Client: The target is human calsequestrin-2, the calcium-storage protein of cardiac muscle, and the binder is a nanobody. Where do they meet?

Target sequence: LNFPTYDGKDRVVSLSEKNFKQVLKKYDLLCLYYHEPVSSDKVTQKQFQLKEIVLELVAQVLEHKAIGFVMVDAKKEAKLAKKLGFDEEGSLYILKGDRTIEFDGEFAADVLVEFLLDLIEDPVEIISSKLEVQAFERIEDYIKLIGFFKSEDSEYYKAFEEAAEHFQPYIKFFATFDKGVAKKLSLKMNEVDFYEPFMDEPIAIPNKPYTEEELVEFVKEHQRPTLRRLRPEEMFETWEDDLNGIHIVAFAEKSDPDGYEFLEILKQVARDNTDNPDLSILWIDPDDFPLLVAYWEKTFKIDLFRPQIGVVNVTDADSVWMEIPDDDDLPTAEELEDWIEDVLSGKIN

Starting nanobody: QVQLQESGGGLVQAGGSLRLSCTTSGFTFSRYAFSWFRQAPGEEREFVGAISWSGGSTDYADSVKGRFTISRDNAKNTFYLQMNSLKTEDTAVYYCAASKLRYFDYTPSEYDYWGQGTQVTVSS

Co-folded model of the target and the binder:
């Protein structure tokens, strides 16, 4: 997105006990920054000002949408925060209908704009043509579900839509009412297929037809893919989802020929090892995180714009990285599997 | 259809304890804040306490602070009022309530959904 210069208009409303009911009623979608008290300290004031500018810019970019932008001071409005149930200072909350979503991603204007735009869309995308099937099939790096239903009025479609609202915008839900589309995707009436990222074949969710609760439980049980892309809009939540205190991390710049090839090798490793519940490789494209590149290069002591795979301890950020020679030989899938086995068995780290 | 149902009321001696339950249906329990109110004969409904949607924030009327504790169990769609060190002044019909908005408030008119009430009688 091309971001304009902030025009200086104050679009972010400071909430208080006097105005919060009116503001909450006015907007179906509300972006709320529950900020730490602003002290007279120069550093704290600067940090708040930077975040306030990010929110004002997001509000400017999205001013034509029905989205409210507000702040709540944790000290000045402690009683209001208590009523609203906010308990983590410095957090961004998204209020959509009766959902409260704690935003656990990078506090950046482009990230927030994309996140909010995804939330204002319908939770289920309807597929009705061959071109739309092809677009669906090209999505490989998200968890996605697709179901075939009689119509929008089907109780089974409604259960599917309710499940989709639970995971929006992180998981992509699709539906079709067209028999031709269903035939092309090998979907039976009221059947839902679950696609794990980068896998050749979906999983037909067993025991159709489904309730909302059965769909939500199935998706929750399958939320840790063998290979997953780290995304700015959920990066901190993903990082907290470690296996036994570690992350296996792979840097692959998709736009670079060597990074692209390395990612293809990682996909093969994931496909061959998808039955291993102890394995989840976290793929990071450094192009997604331009503000963090310098920090990660310094912390891990590696070049992020070369293929890299390593193990990172979540407690102390200690890391060990596989040696990949400069002379352009990428590891084979077998070499990666051997290295991964050494990590999981404890031989490395 | 939204329903709230209180249980656990009864007769108890002063100094005793009771635990009230409010079981809910017809909405997504985890998205709502809940409150307890009470009404003695001839009195208006009085705020007792509230719990936020997250469960991390509670508030209580001054008359019950330190004696009453509110909690919620999202898996059971139920929230609770643990009443300890009961006094005869606590005698009332106790109501659970939820608002259409996801915040709690101290005023009964802010609440759209109410249970039918459960009688608590504290004898001396």
């Amino acid at each position: 997105l091309n971001f304009p210069t902030y025009d200086g208009k104050d679009r972010v409303v400071s909430l208080s006990e006097k105005n919060f009911k009116q503001v909450l009623k006015k907007y179906d979608l509300l972006c709320l920054y529950y900020h730490e008290p602003v002290s007279s300290d120069k550093v704290t004031q600067k940090q708040f000002q930077l975040k306030e500018i990010v929110l004002e810019l997001v509000a400017q970019v999205l001013e034509h949408k029905a989205i409210g932008f507000v702040m709540v001071d944790a000290k000045k409005e402690a009683k209001l925060a208590k009523k609203l149930g906010f308990d983590e200072e410095g957090s961004l909350y998204i209020l959509k209908g009766d959902r409260t979503i704690e935003f656990d991603g990078e506090f950046a204007a482009d990230v927030l704009v994309e996140f909010l735009l995804d939330l204002i869309e319908d939770p289920v995308e309807i597929i009705s043509s061959k071109l739309e099937v092809q677009a669906f099939e090209r999505i490989e790096d998200y968890i996605k579900l697709i179901g075939f239903f009689k119509s929008e009025d089907s109780e089974y479609y409604k259960a599917f839509e309710e499940a989709a609202e639970h995971f929006q915008p992180y998981i992509k839900f699709f539906a079709t009412f067209d028999k031709g589309v269903a035939k092309k995707l090998s979907l039976k009436m009221n059947e839902v297929d679950f696609y794990e990222p980068f896998m050749d074949e979906p999983i037909a969710i067993p025991n159709k037809p489904y309730t909302e609760e059965e769909l939500v439980e199935f998706v929750k049980e399958h939320q840790r893919p063998t290979l997953r892309r780290l995304r700015p809009e959920e990066m901190f939540e993903t990082w907290e989802d470690d296996l036994n205190g570690i992350h296996i991390v792979a840097f692959a710049e998709k736009s670079d020929p060597d990074g692209y090839e390395f990612l293809e090798i990682l996909k093969q490793v994931a496909r061959d090892n998808t039955d291993n519940p102890d394995l989840s490789i976290l793929w990071i494209d450094p192009d997604d995180f331009p503000l963090l590149v310098a920090y990660w290069e310094k912390t891990f002591k590696i070049d992020l714009f070369r293929p890299q795979i390593g193990v990172v301890n979540v407690t102390d950020a200690d890391s060990v990285w596989m040696e990949i020679p400069d002379d352009d030989d990428l590891p084979t899938a077998e070499e990666l599997e051997d290295w991964i086995e050494d990590v999981l068995s404890g031989k490395i780290n | 259809q939204v329903q709230l149902q209180e249980s656990g009321g009864g007769l108890v001696q002063a100094g005793g304890s009771l635990r009230l339950s409010c079981t809910t249906s017809g909405f997504t329990f985890s998205r709502y804040a809940f409150s307890w109110f009470r009404q003695a004969p001839g009195e208006e409904r009085e705020f007792v306490g509230a719990i936020s949607w997250s469960g991390g924030s509670t508030d209580y009327a001054d008359s019950v602070k330190g004696r009453f504790t509110i909690s919620r169990d999202n898996a059971k769609n139920t929230f609770y009022l643990q009443m300890n060190s009961l006094k005869t002044e606590d005698t009332a019909v106790y109501y659970c309530a939820a608002s259409k908005l996801r915040y709690f408030d101290y005023t009964p008119s802010e609440y759209d959904y109410w249970g039918q009430g459960t009688q608590v009688t504290v004898s001396s």

Consultant: The site combines lysine-rich helices, carrying target Lys21, Lys79, Lys82 and Lys83, with strands and loops around target Asp98. Nanobody CDR3 covers the helices, while CDR1 and CDR2 reach the loops. Numbering runs sequentially along each chain. Every structure and outcome here is predicted, and none is measured.

Client: What happens with lysine in place of Thr28 and arginine in place of Lys100 in the nanobody?

Consultant: Predicted binding is weaker. Neither original residue, in CDR1 and CDR3 respectively, holds the target steadily, and the new complex is too uncertain to explain the loss. The starting design remains the baseline.

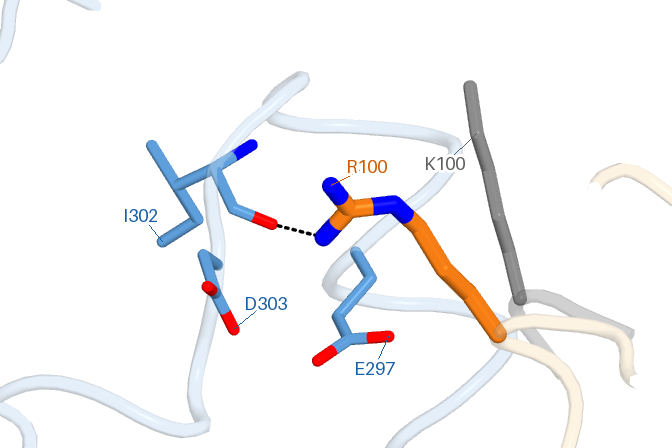
Arginine (orange) in place of Lys100 (gray), with target Glu297, Ile302 and Asp303 (blue) and the old binder overlaid on the new pose. In every panel, a dashed line is a polar contact in that particular model; the discussion ignores those that don't recur across predictions.

Client: And lysine in place of Thr28 with methionine in place of Phe34?

Consultant: This pair is predicted to boost binding and becomes the baseline. Unlike threonine, Lys28 forms salt bridges with target Glu162 and Glu212, plausibly helping through its length and positive charge. Position 34 stays off the interface. Binder Arg102 gains a hydrogen bond to target Thr100, while binder Asp105 loses its bridge to target Lys83.

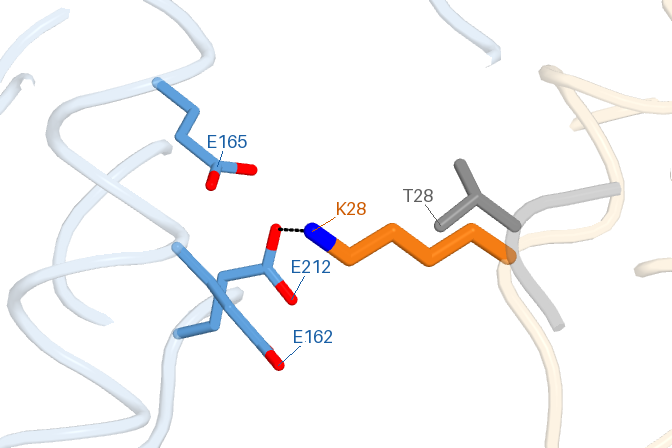
Lysine in place of Thr28, with target Glu162, Glu165 and Glu212.

Client: What about phenylalanine in place of Met34, glutamate in place of Ala61 and tyrosine in place of Leu101?

Consultant: Predicted binding is stronger, so all three carry forward. In CDR3, Tyr101 rests against target Lys25, where leucine has no lasting contact, and the Asp105 bridge returns. Phe34 and framework Glu61 have no target partners, but no replacement can be credited alone.

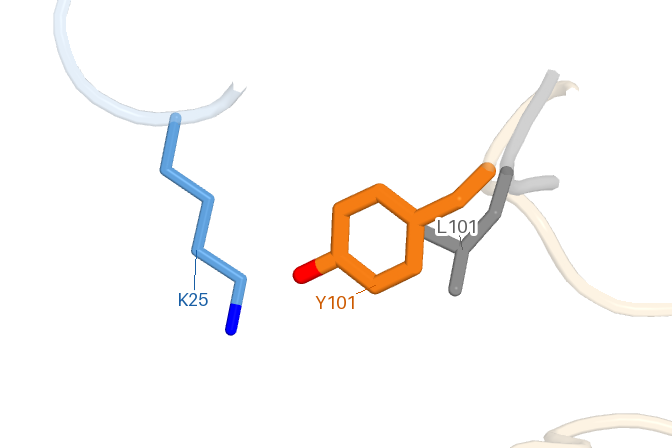
Tyrosine in place of Leu101, with target Lys25.

Client: Leucine in place of Arg31, with tryptophan in place of Tyr106?

Consultant: That is predicted to diminish binding greatly, and the nanobody cannot be placed reliably. In the baseline, which stays, Arg31 forms a salt bridge with target Asp98, and Tyr106 lies against target Lys79 and Lys83. Leucine removes the charge and tryptophan may be too bulky; either could be responsible.

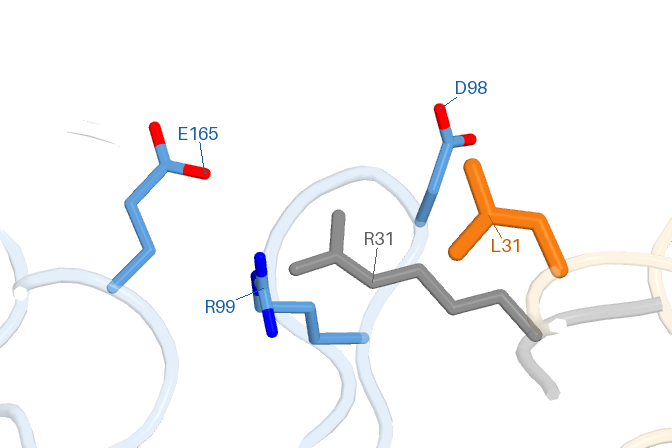
Leucine in place of Arg31, with target Asp98, Arg99 and Glu165.

Client: How about leucine in place of Phe29, tyrosine in place of Ser30 and alanine in place of Glu61?

Consultant: Predicted binding is far weaker, so the baseline stands. None of these positions engages the target before or after. Binder Ser57 stops leaning on target Lys82, which hardly explains so large a drop.

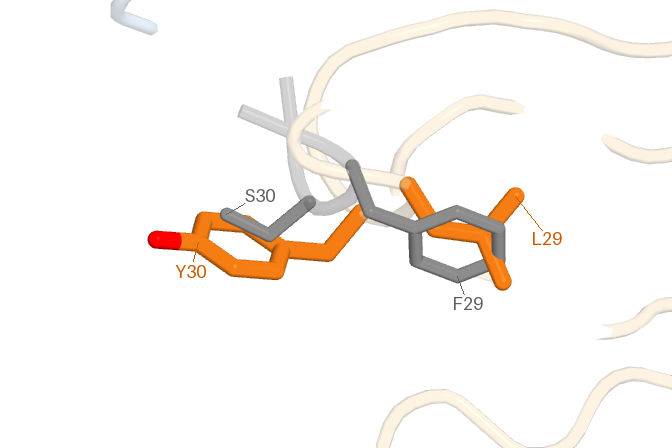
Tyrosine in place of Ser30 and leucine in place of Phe29.

Client: Suppose leucine in place of Phe29 and alanine in place of Glu61 come with aspartate in place of Ser30 and threonine in place of Ala98?

Consultant: This design is predicted to boost binding and is the new baseline. None of the four contacts the target steadily, but binder Tyr32 now hydrogen-bonds and nestles against target Asp98, suggesting an indirect effect on loop shape. The Ser57 packing on target Lys82 and the Asp105 bridge to target Lys83 disappear, as does binder Arg102's contact with target Asp98.

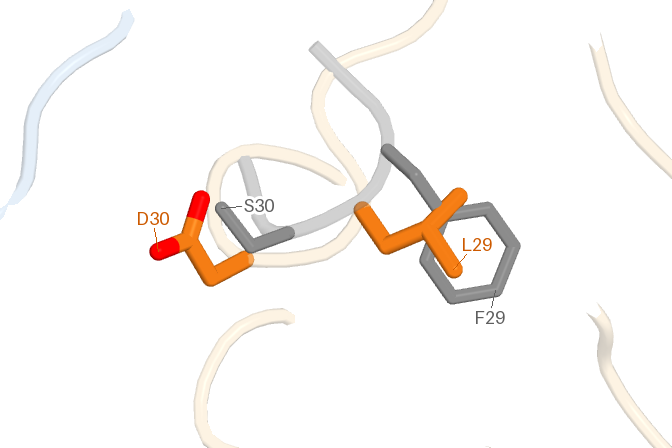
Aspartate in place of Ser30 and leucine in place of Phe29.

Client: What of serine in place of Gly56, threonine in place of Ser57 and tryptophan in place of Tyr101?

Consultant: Predicted binding is about the same, so none is kept. In CDR2, Ser56 hydrogen-bonds to target Asp87, which glycine only grazes, and Thr57 adds packing and a hydrogen bond at target Lys82. Trp101 meets target Lys25, a contact tyrosine no longer holds. Losing the Lys28 bridge to target Glu162 may offset these gains.

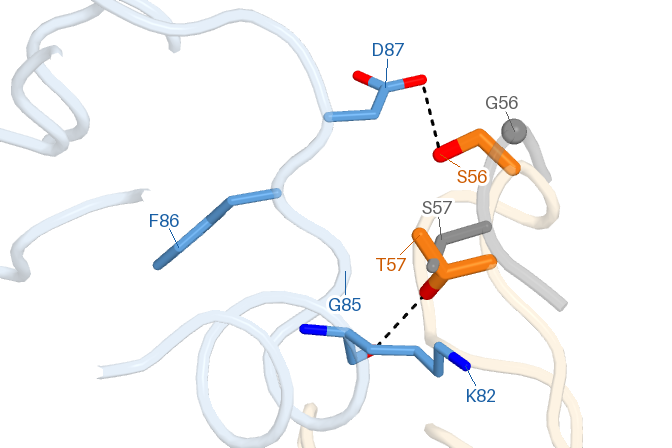
Threonine in place of Ser57 and serine in place of Gly56, with target Lys82, Gly85 and Asp87.

Client: And those two CDR2 replacements with arginine in place of Lys28?

Consultant: Little changes in predicted binding, and the baseline holds. CDR2 gains similar contacts. Arg28 keeps the bridge to target Glu212 but trades target Glu162 for a hydrogen bond and packing with target His166.

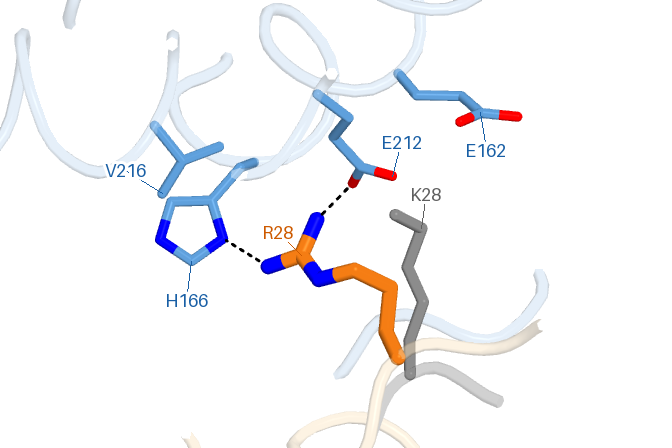
Arginine in place of Lys28, with target Glu162, His166, Glu212 and Val216.

Client: Arginine in place of Lys28, lysine in place of Thr98 and threonine in place of Lys100?

Consultant: Predicted binding stays level, with nothing carried forward. Arg28 bridges only to target Glu212, and both CDR3 positions remain without partners. Packing grows elsewhere, including binder Trp53 against target Gly85, but binder Asp59 loses its bridge to target Lys82.

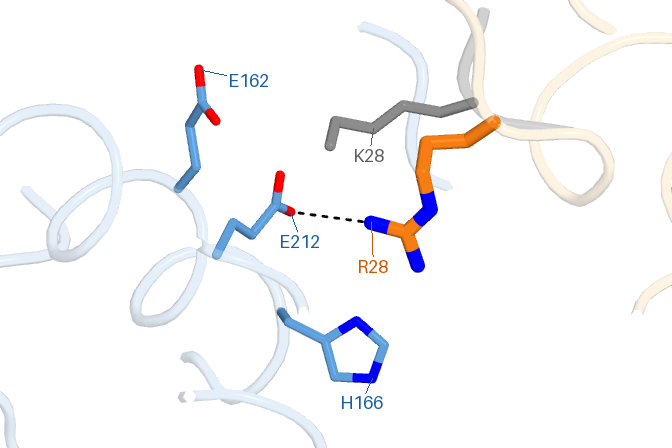
Arginine in place of Lys28, with target Glu162, His166 and Glu212.

Client: What does alanine in place of Thr98 do alone?

Consultant: It is predicted to diminish binding, so threonine stays. Neither side chain engages the target. Despite some new packing elsewhere, binder Tyr32 loses its packing against target Asp98, and binder Arg102 loses hydrogen bonds to target Arg99 and Thr100. This position at the base of CDR3 probably supports the contacting loops.

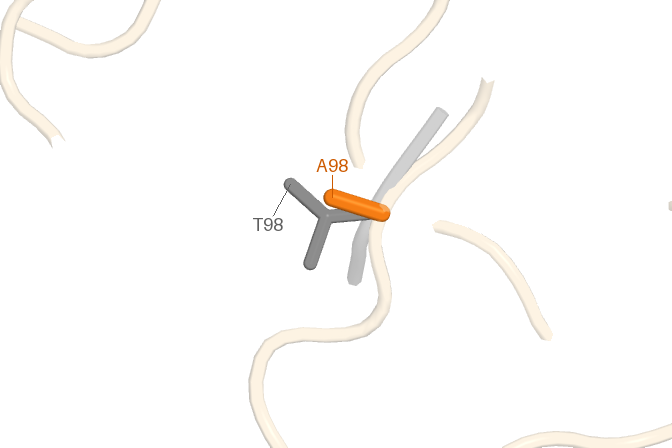
Alanine in place of Thr98 in the nanobody.

Client: And serine in place of Gly56 with lysine in place of Thr98?

Consultant: Predicted binding is stronger, making this the baseline. Serine supplies a hydroxyl that glycine lacks and hydrogen-bonds to target Asp87. Lys98 has no target partner, but the Asp105 bridge to target Lys83 returns. Each replacement also appears in neutral designs, so the benefit seems to depend on context.

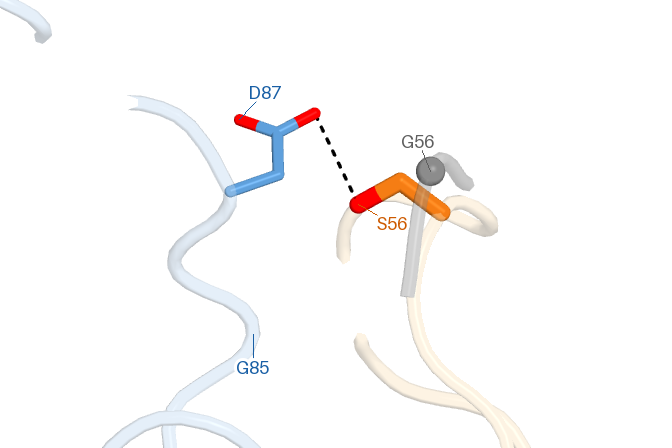
Serine in place of Gly56, with target Gly85 and Asp87.

Client: How about glycine in place of Ser56, arginine in place of Lys100 and tyrosine in place of Ser109?

Consultant: Predicted binding is slightly weaker, so the baseline remains. Glycine gives up the hydrogen bond to target Asp87, a possible small cost, while neither CDR3 position reaches the target steadily.

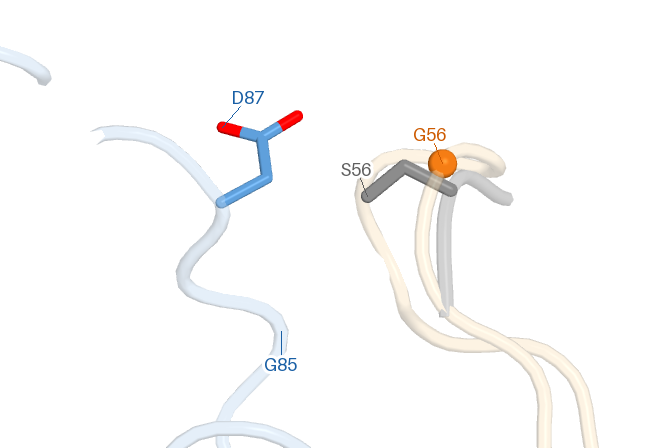
Glycine in place of Ser56, with target Gly85 and Asp87.

Client: Glycine in place of Ser56 and arginine in place of Lys100, now with asparagine in place of Ser99?

Consultant: Together they are predicted to diminish binding and are dropped. Gly56 merely brushes target Asp87, and binder positions 99 and 100 remain out of contact, leaving the larger loss unexplained.

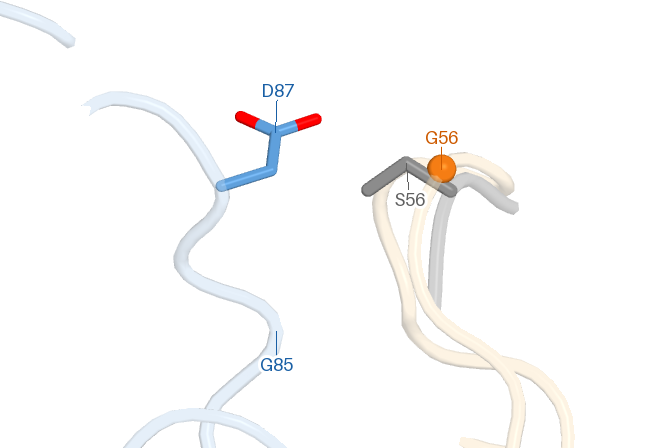
Glycine in place of Ser56, beside target Gly85 and Asp87.

Client: What about arginine in place of Tyr32, lysine in place of Asp59 and glutamine in place of Tyr106?

Consultant: Predicted binding is much weaker, with no dependable placement of the nanobody, and none is kept. In the baseline, Tyr32 hydrogen-bonds to target Asp98, Asp59 pairs with target Lys82, and Tyr106 covers target Lys79 and Lys83. Losing both rings and setting lysine opposite lysine could each contribute.

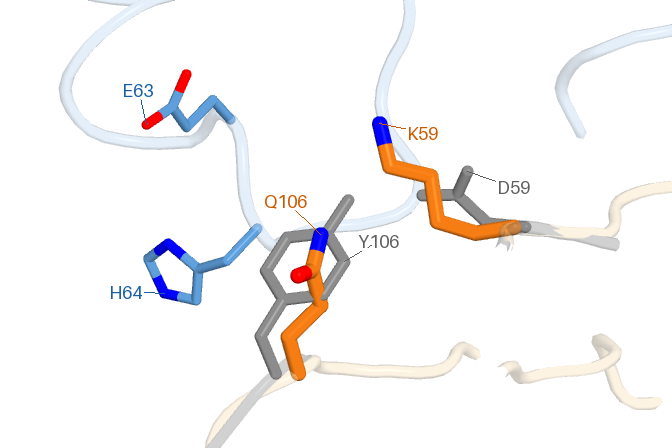
Glutamine in place of Tyr106 and lysine in place of Asp59, with target Glu63 and His64 and the old binder overlaid on the new pose.

Client: And glycine in place of Ser56, alanine in place of Ser99 and arginine in place of Lys100?

Consultant: Predicted binding roughly matches the baseline, which stays. The bond to target Asp87 and the Lys28 bridge to target Glu162 both go, so neither seems essential. Alanine apparently suits binder position 99 better than asparagine, perhaps through size; the contacts don't explain it.

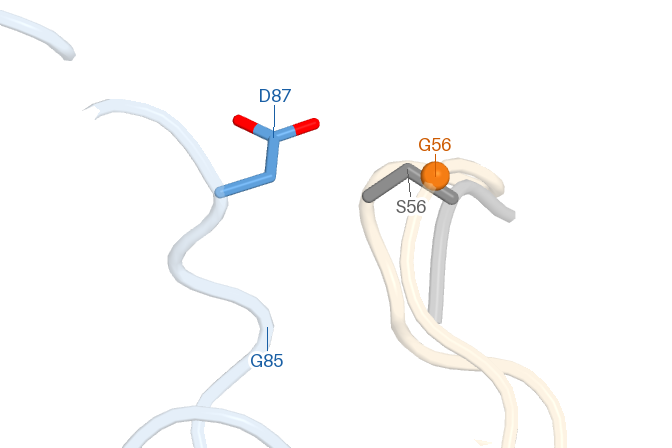
Glycine in place of Ser56, near target Gly85 and Asp87.

Client: Threonine in place of Ser57, arginine in place of Lys100 and glutamine in place of Thr107?

Consultant: They leave predicted binding essentially unchanged and are not kept. Thr57 retains serine's hydrogen bond to the backbone of target Lys82 and adds packing there and at target Gly85. Neither CDR3 position engages the target. Lost bridges to target Glu162 and Lys82 may cancel the gain.

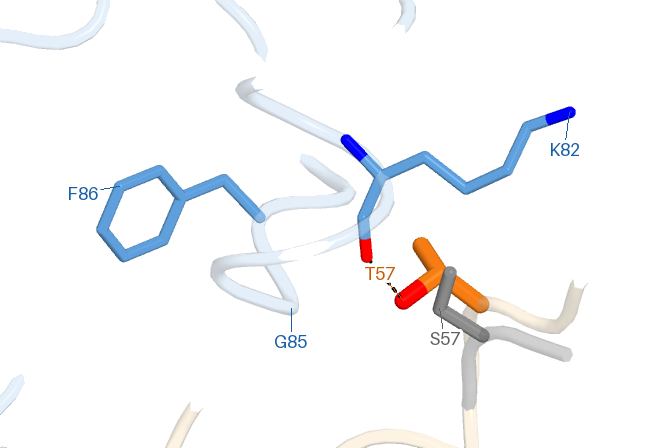
Threonine in place of Ser57, with target Lys82, Gly85 and Phe86.

Client: Which design is best overall?

Consultant: The current baseline, whose predicted binding is far stronger than the starting nanobody's, with a confidently modelled interface. It carries Lys28, Leu29, Asp30, Ser56, Lys98 and Tyr101.

Final nanobody: QVQLQESGGGLVQAGGSLRLSCTTSGFKLDRYAFSWFRQAPGEEREFVGAISWSGSSTDYADSVKGRFTISRDNAKNTFYLQMNSLKTEDTAVYYCAKSKYRYFDYTPSEYDYWGQGTQVTVSS

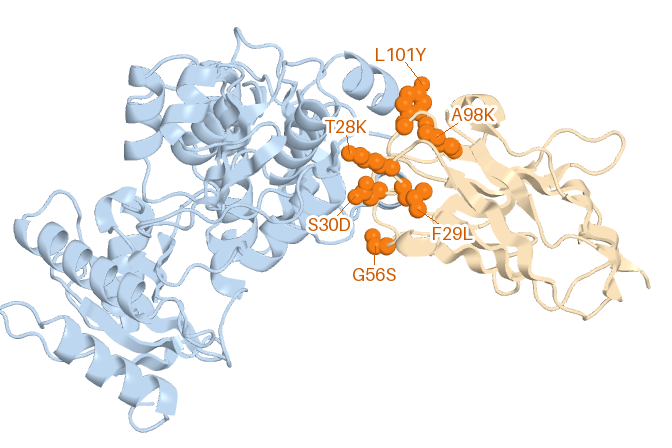
The whole final complex, target pale blue and binder pale orange, with side chains that differ from the start as orange spheres.

Client: So what does this target want from a binder?

Consultant: The predictions favor aromatic and acidic side chains against the target's lysine-rich helices: binder Tyr103, Phe104 and Tyr106 for packing, and Asp59, Asp105 and Glu110 for salt bridges. Binder Arg31 and Tyr32 hold target Asp98, while binder Trp53 and Arg102 hydrogen-bond to the target's backbone. The predictions also favor a positive charge at binder position 28, small hydroxyl side chains at 54, 56 and 57, and threonine or lysine over alanine at 98. They disfavor combinations that remove the charge at 31, reverse it at 59, replace Tyr32 or Tyr106, or put tyrosine at 30 or asparagine at 99.